Interviewer: A lone tyrosine sits on a helix in the binding site of our target, a BolA-like family protein from Francisellaceae. We start from an 84-residue minibinder.

Target: MTKEQLKSIIEDAFTNCKANVESDDNVHFNATIIADEFNEIKNRVKRQQLVYSKINQHILSGEVHAISMKVLGNNEI

Starting binder: GGGGVSMAEAVREAERFVRKLRESLGSIKDPEARESVASVASEVSKYIENRESITADFLVHLMKKWREALLDLVDSPDLIAFLQ

A model of the two together, with the target as the first chain:
Amino acid sequence: MTKEQLKSIIEDAFTNCKANVESDDNVHFNATIIADEFNEIKNRVKRQQLVYSKINQHILSGEVHAISMKVLGNNEI
Amino acid sequence: GGGGVSMAEAVREAERFVRKLRESLGSIKDPEARESVASVASEVSKYIENRESITADFLVHLMKKWREALLDLVDSPDLIAFLQ
Repeated sequence: MTKEQLKSIIEDAFTNCKANVESDDNVHFNATIIADEFNEIKNRVKRQQLVYSKINQHILSGEVHAISMKVLGNNEI
Repeated sequence: GGGGVSMAEAVREAERFVRKLRESLGSIKDPEARESVASVASEVSKYIENRESITADFLVHLMKKWREALLDLVDSPDLIAFLQ
């Protein structure tokens, strides 16, 4: 999966979402994700679980081997 | 090849991780932190059940990321020592 494909998947999954996705090998990714859903979810574990739930099919297909993420609400930028 | 963790080793580590999280639930005073620890244990167990669809590297990475996120929430000294 390209970083551009993963960016689009994440941005389509959330409201007013901006995702900066970087990868050198298109299987290990670093992402900064900002979206409105995280204005109401402050717990870091819940934030990360919600992102994983949106990309779970791409994890189970082997397209994503690892993702390090920083997850913020739009009210935190 | 050499140098990586086998799936069998990753699964054993993940099972130990899940067991420790579940054993620690009674020592966590904050209900939100307790719920988060329980839900992480359930999520890791789901990936253990689906091990044929993931890599050992993913499972190790997942546990590393959950250790980091849980350290921000928990205040139990025993669990903190385990997560570090």

How do they meet?

Designer: Every structure and outcome here is computed, not measured. The binder's second and third helices cover that tyrosine, Y52, and the target's surface from N43 to S68. Each mutant is built on the best design so far, the incumbent, and compared with it.

Interviewer: What does the binder edit L73Q do?

Designer: Predicted binding is about the same. On the third helix, leucine rests against the target's N43 and V45, whereas glutamine hydrogen-bonds to N43. The polar contact may offset the lost packing. The incumbent stays.

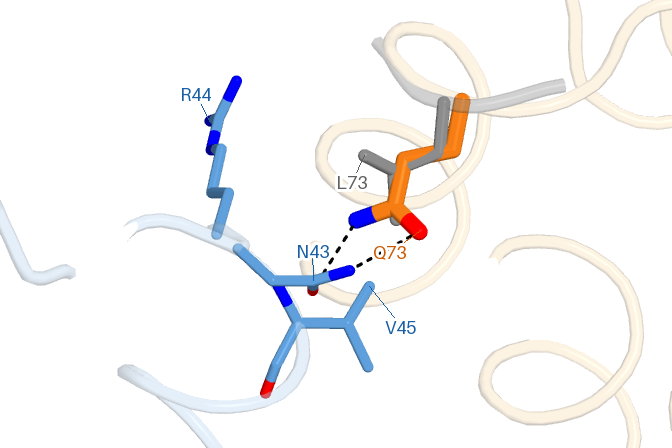
L73Q near the target's N43, R44 and V45, with the old side chain gray, the new one orange and target residues blue. Dashes in these pictures mark polar contacts in a single prediction; the discussion ignores those that don't recur across predictions.

Interviewer: And A69Q, a turn earlier?

Designer: The calculation has no real preference, so alanine stays. It lies against the target's R44, while glutamine only grazes R44 and Q48. The binder's K65 gains hydrogen bonds to the target's Q48 and Y52, but its E32 loses a salt bridge to K46.

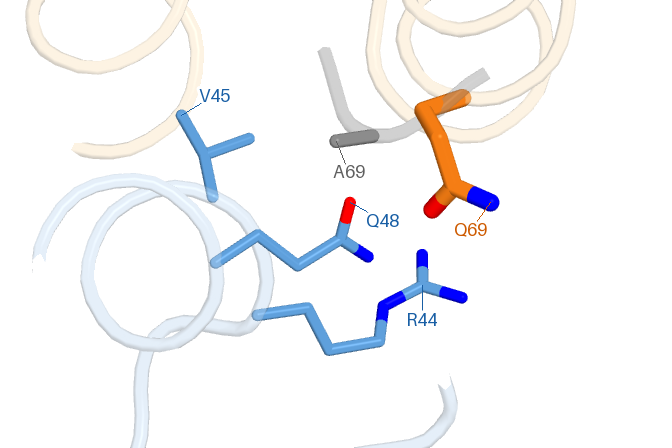
A69Q with the target's R44, V45 and Q48.

Interviewer: How does L73V fare?

Designer: It is level by the score and is not adopted. The shorter valine still reaches the target's V45 but misses N43. Nearby, the binder's E68 picks up a salt bridge to the target's R44.

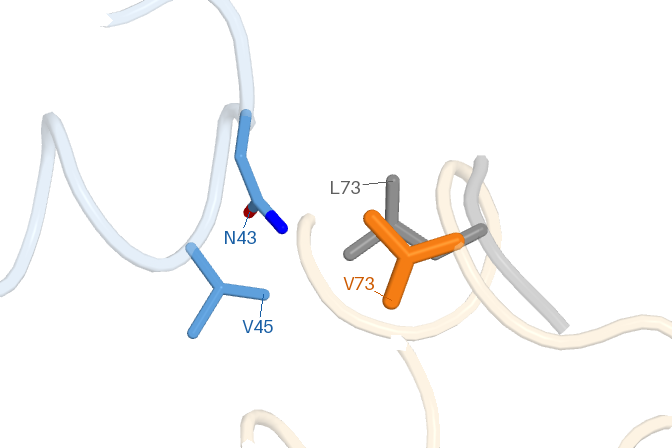
L73V with the target's N43 and V45.

Interviewer: What about N50K/L73I?

Designer: Predicted affinity holds steady, and so does the incumbent. On the second helix, lysine lies against the target's L60, which asparagine hardly reaches. Isoleucine preserves leucine's contacts with the target's N43 and V45, as suits a similar hydrophobic side chain.

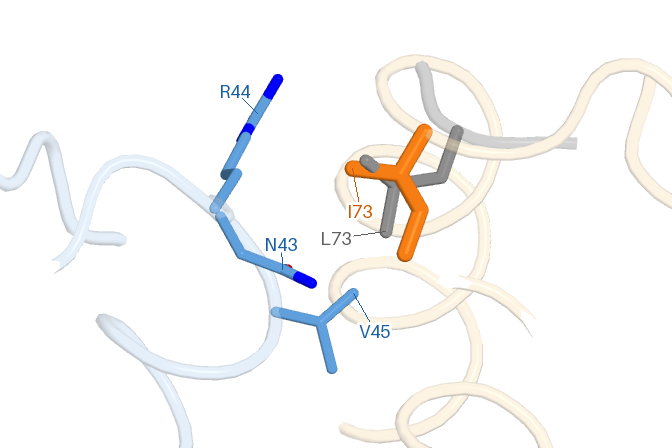
L73I with the target's N43, R44 and V45.

Interviewer: And D57Q/L73S?

Designer: Predicted binding is weaker, so the pair is dropped. The binder's D57, on the third helix, only brushes the target's H28, and serine has much less surface than leucine to offer the target's V45. The mutant cannot be placed reliably, and this result alone cannot separate the edits.

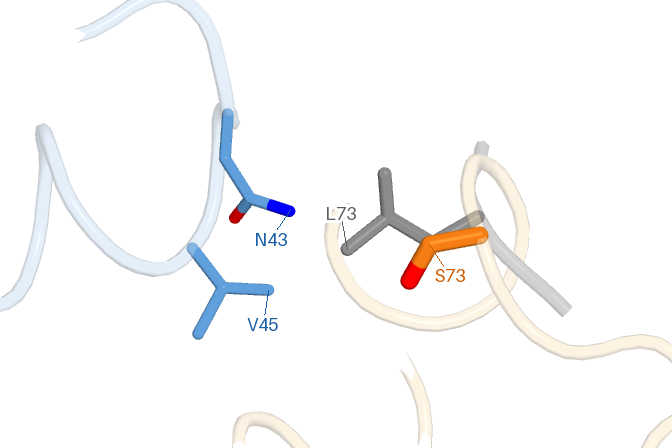
L73S with the target's N43 and V45.

Interviewer: What happens with D57S alone?

Designer: It is disfavored by the calculation, and its placement is uncertain too. Aspartate stays. Both mutants lacking it fare worse, so its charge may matter, though the faint contact with the target's H28 explains little.

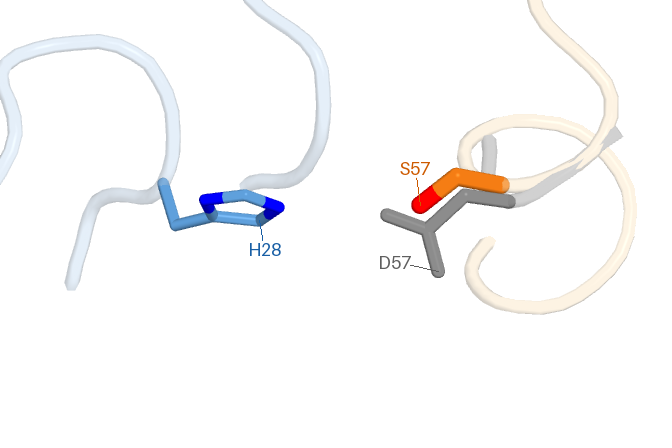
D57S with the target's H28.

Interviewer: How about L73Y?

Designer: The computed outcome is neutral, and leucine remains. Tyrosine covers the target's N43, R44 and V45 and hydrogen-bonds to the R44 backbone. This position apparently accepts varied side chains without rewarding extra contact.

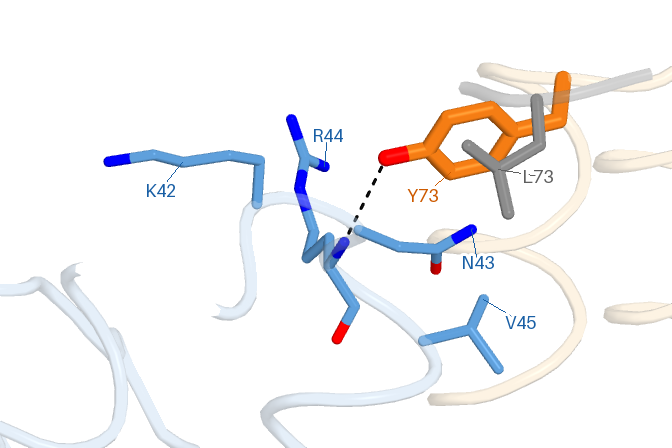
L73Y with the target's K42, N43, R44 and V45.

Interviewer: What does K65Y bring?

Designer: Little change in predicted affinity, so it is set aside. Lysine, on the third helix, touches and hydrogen-bonds to the target's S68. Tyrosine spreads across the target's Q48, Y52, S68 and M69 and bonds to Q48 instead. Losing the salt bridge from the binder's E32 to the target's K46 may cancel any gain.

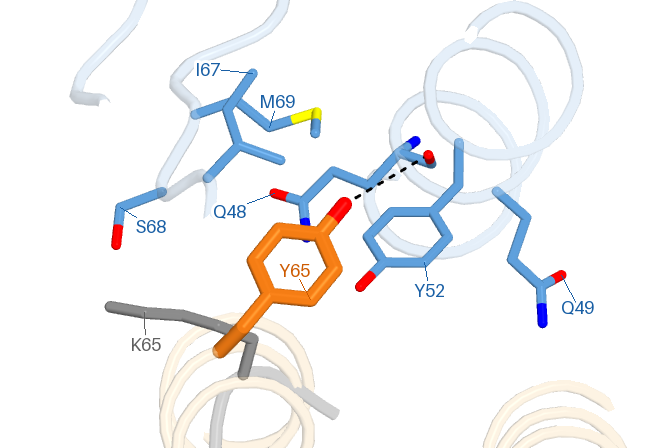
K65Y with the target's Q48, Q49, Y52, I67, S68 and M69.

Interviewer: And L70W?

Designer: That edit is computed to be unfavorable and is discarded. Leucine, on the third helix, sits against the target's V45. Tryptophan may be too bulky there, but without a dependable model of the complex that is only an inference.

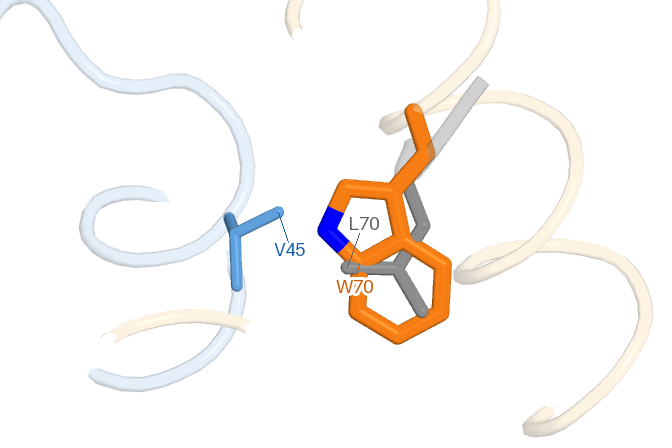
L70W with the target's V45.

Interviewer: What comes of S42D?

Designer: Predicted affinity rises, making this mutant the incumbent. Neither serine nor aspartate at this second-helix position touches the target consistently, so contacts do not explain it. Added negative charge might suit a site bearing R44 and K46.

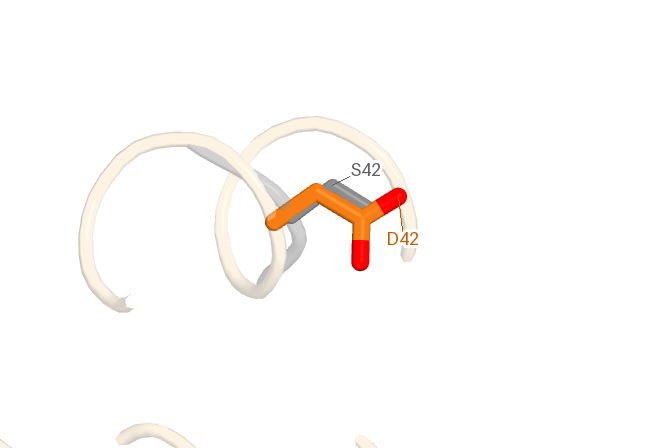
S42D, with no target residue close enough to be drawn.

Interviewer: And V40L, on the same helix?

Designer: It is inferior by the score, so valine stays. Both side chains touch the target's V45. With leucine, new hydrogen bonds form elsewhere, but the binder's W66 loses contact with V45, and its Y47 with the target's I59. The longer side chain may disturb its neighbors' fit.

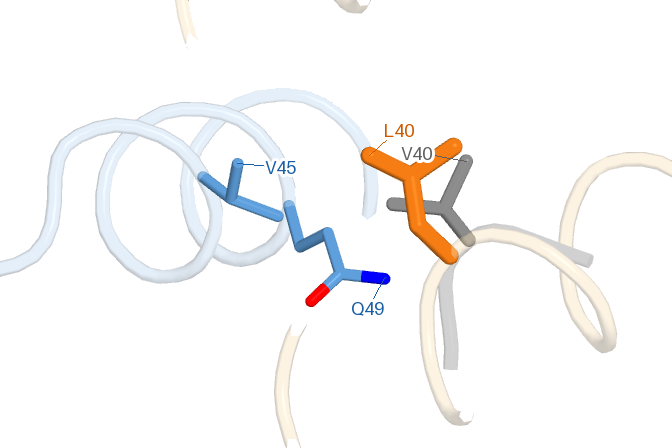
V40L with the target's V45 and Q49.

Interviewer: What about S36W/F58L?

Designer: Predicted binding is much weaker, and neither edit is kept. The binder's S36, on the second helix, hydrogen-bonds to the target's N43 and nestles against V45. Its F58, on the third, lies against the target's I59 and H65, with a backbone hydrogen bond to H65. The mutant has no trustworthy binding arrangement. Crowding by tryptophan, loss of the phenyl ring, or both could be responsible.

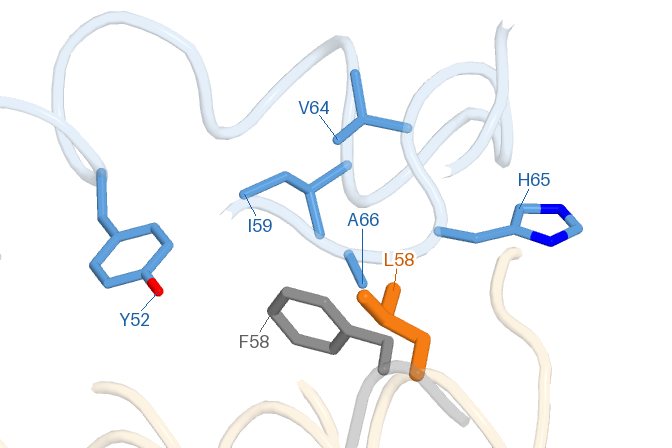
F58L with the target's Y52, I59, V64, H65 and A66.

Interviewer: How does K65E do?

Designer: It is favored by the calculation and joins S42D in the incumbent. In the previous incumbent, lysine merely rests against the target's S68, while glutamate adds a hydrogen bond to it. Since tyrosine here is level despite broader contact, negative charge near a basic patch may count for more than coverage.

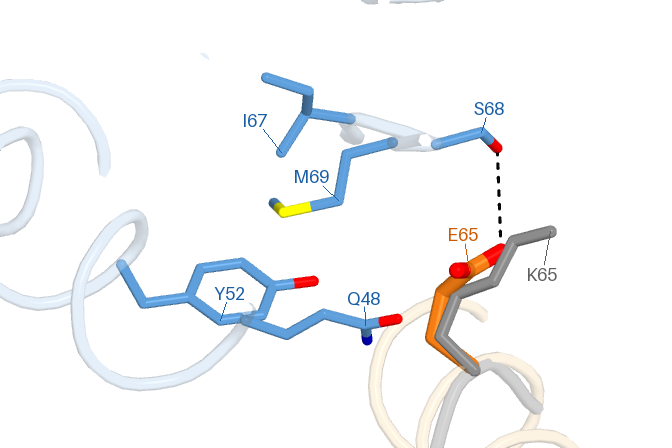
K65E with the target's Q48, Y52, I67, S68 and M69.

Interviewer: And L62F/W66M?

Designer: Predicted affinity rises sharply, and both edits enter the incumbent. On the third helix, phenylalanine takes over leucine's contact with the target's Y52, putting ring against ring. Tryptophan spans the target's V45, Q48, Q49 and Y52, whereas methionine touches only Q48.

The binder's I54 now meets the target's I59 and L60, and its E43 bonds to Q49, while its Y47 loses its hold on N56 and I59. The helices may settle better with the bulk redistributed, but neither edit can be credited alone.

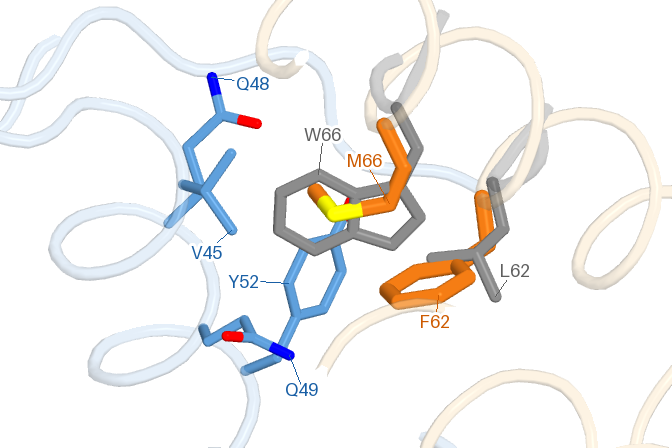
L62F/W66M with the target's V45, Q48, Q49 and Y52.

Interviewer: What does Y47M/D72P do?

Designer: The pair is strongly disfavored by the calculation and is dropped. The binder's Y47, on the second helix, skims the target's Y52, N56 and I59, while its D72 forms a salt bridge with R44. Neither replacement keeps a steady contact, and the binder's S53 and I54 leave the target's L60. Proline could also distort the third helix, though the edits' effects cannot be separated.

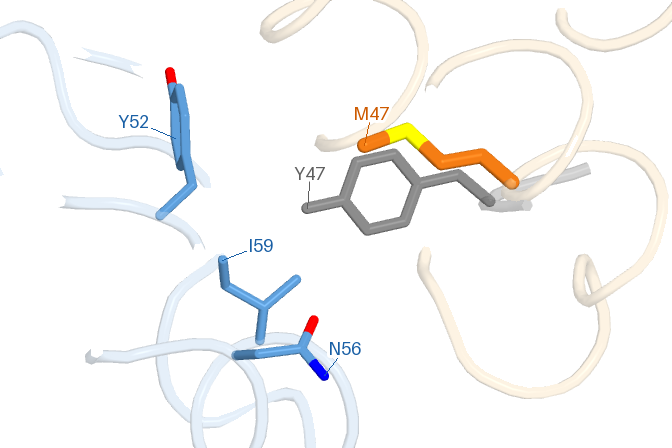
Y47M with the target's Y52, N56 and I59.

Interviewer: And A69Y?

Designer: Predicted affinity falls steeply, so alanine stays. It fits against the target's R44 and V45. Tyrosine reaches R44 and Q48 and hydrogen-bonds to Q48 and the M69 backbone. However, the binder's E68 loses its salt bridge to R44, its L70 leaves V45, and its E65 no longer rests on S68. Glutamine is tolerated here in the starting design, so the large, rigid ring may be what displaces these neighbors.

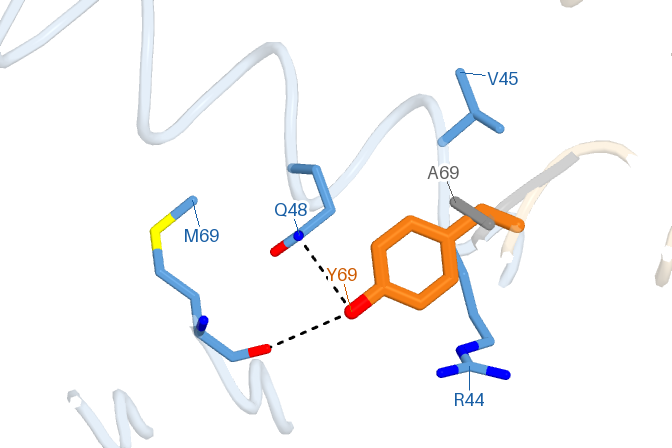
A69Y with the target's R44, V45, Q48 and M69.

Interviewer: Which design is best overall?

Designer: The one carrying S42D/L62F/K65E/W66M. It is far superior to the start by the score, and its interface is modelled with confidence.

Final binder: GGGGVSMAEAVREAERFVRKLRESLGSIKDPEARESVASVADEVSKYIENRESITADFLVHFMKEMREALLDLVDSPDLIAFLQ

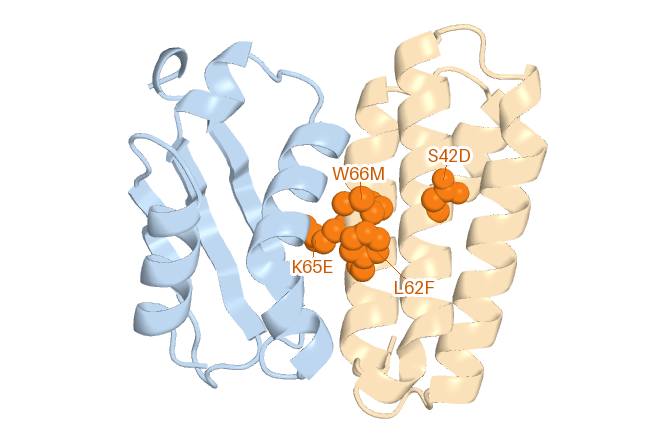
The final complex, with the target pale blue, the binder pale orange and side chains that differ from the start as orange spheres.

Interviewer: So what does this target want from a binder?

Designer: The predictions favor hydrophobic cover for its Y52, I59 and L60, supplied by the binder's I54, F58 and F62, with the flexible M66 alongside. Around the target's V45, they favor modest side chains: the binder's S36, A69 and L70.

Acidic residues carry much of the rest. The binder's E32 pairs with the target's K46, its E68 and D72 with R44, and its E43 hydrogen-bonds to Q49. Acids are also preferred at binder positions 42, 57 and 65. The binder's H61 and F58 hydrogen-bond to the target's backbone at I67 and H65, while binder position 73 is forgiving.

The predictions disfavor leucine at binder position 40, large rings at 69 and 70, and the pairs S36W/F58L and Y47M/D72P. Extra contacts alone do not ensure stronger predicted binding, especially when they cost the neighbors theirs.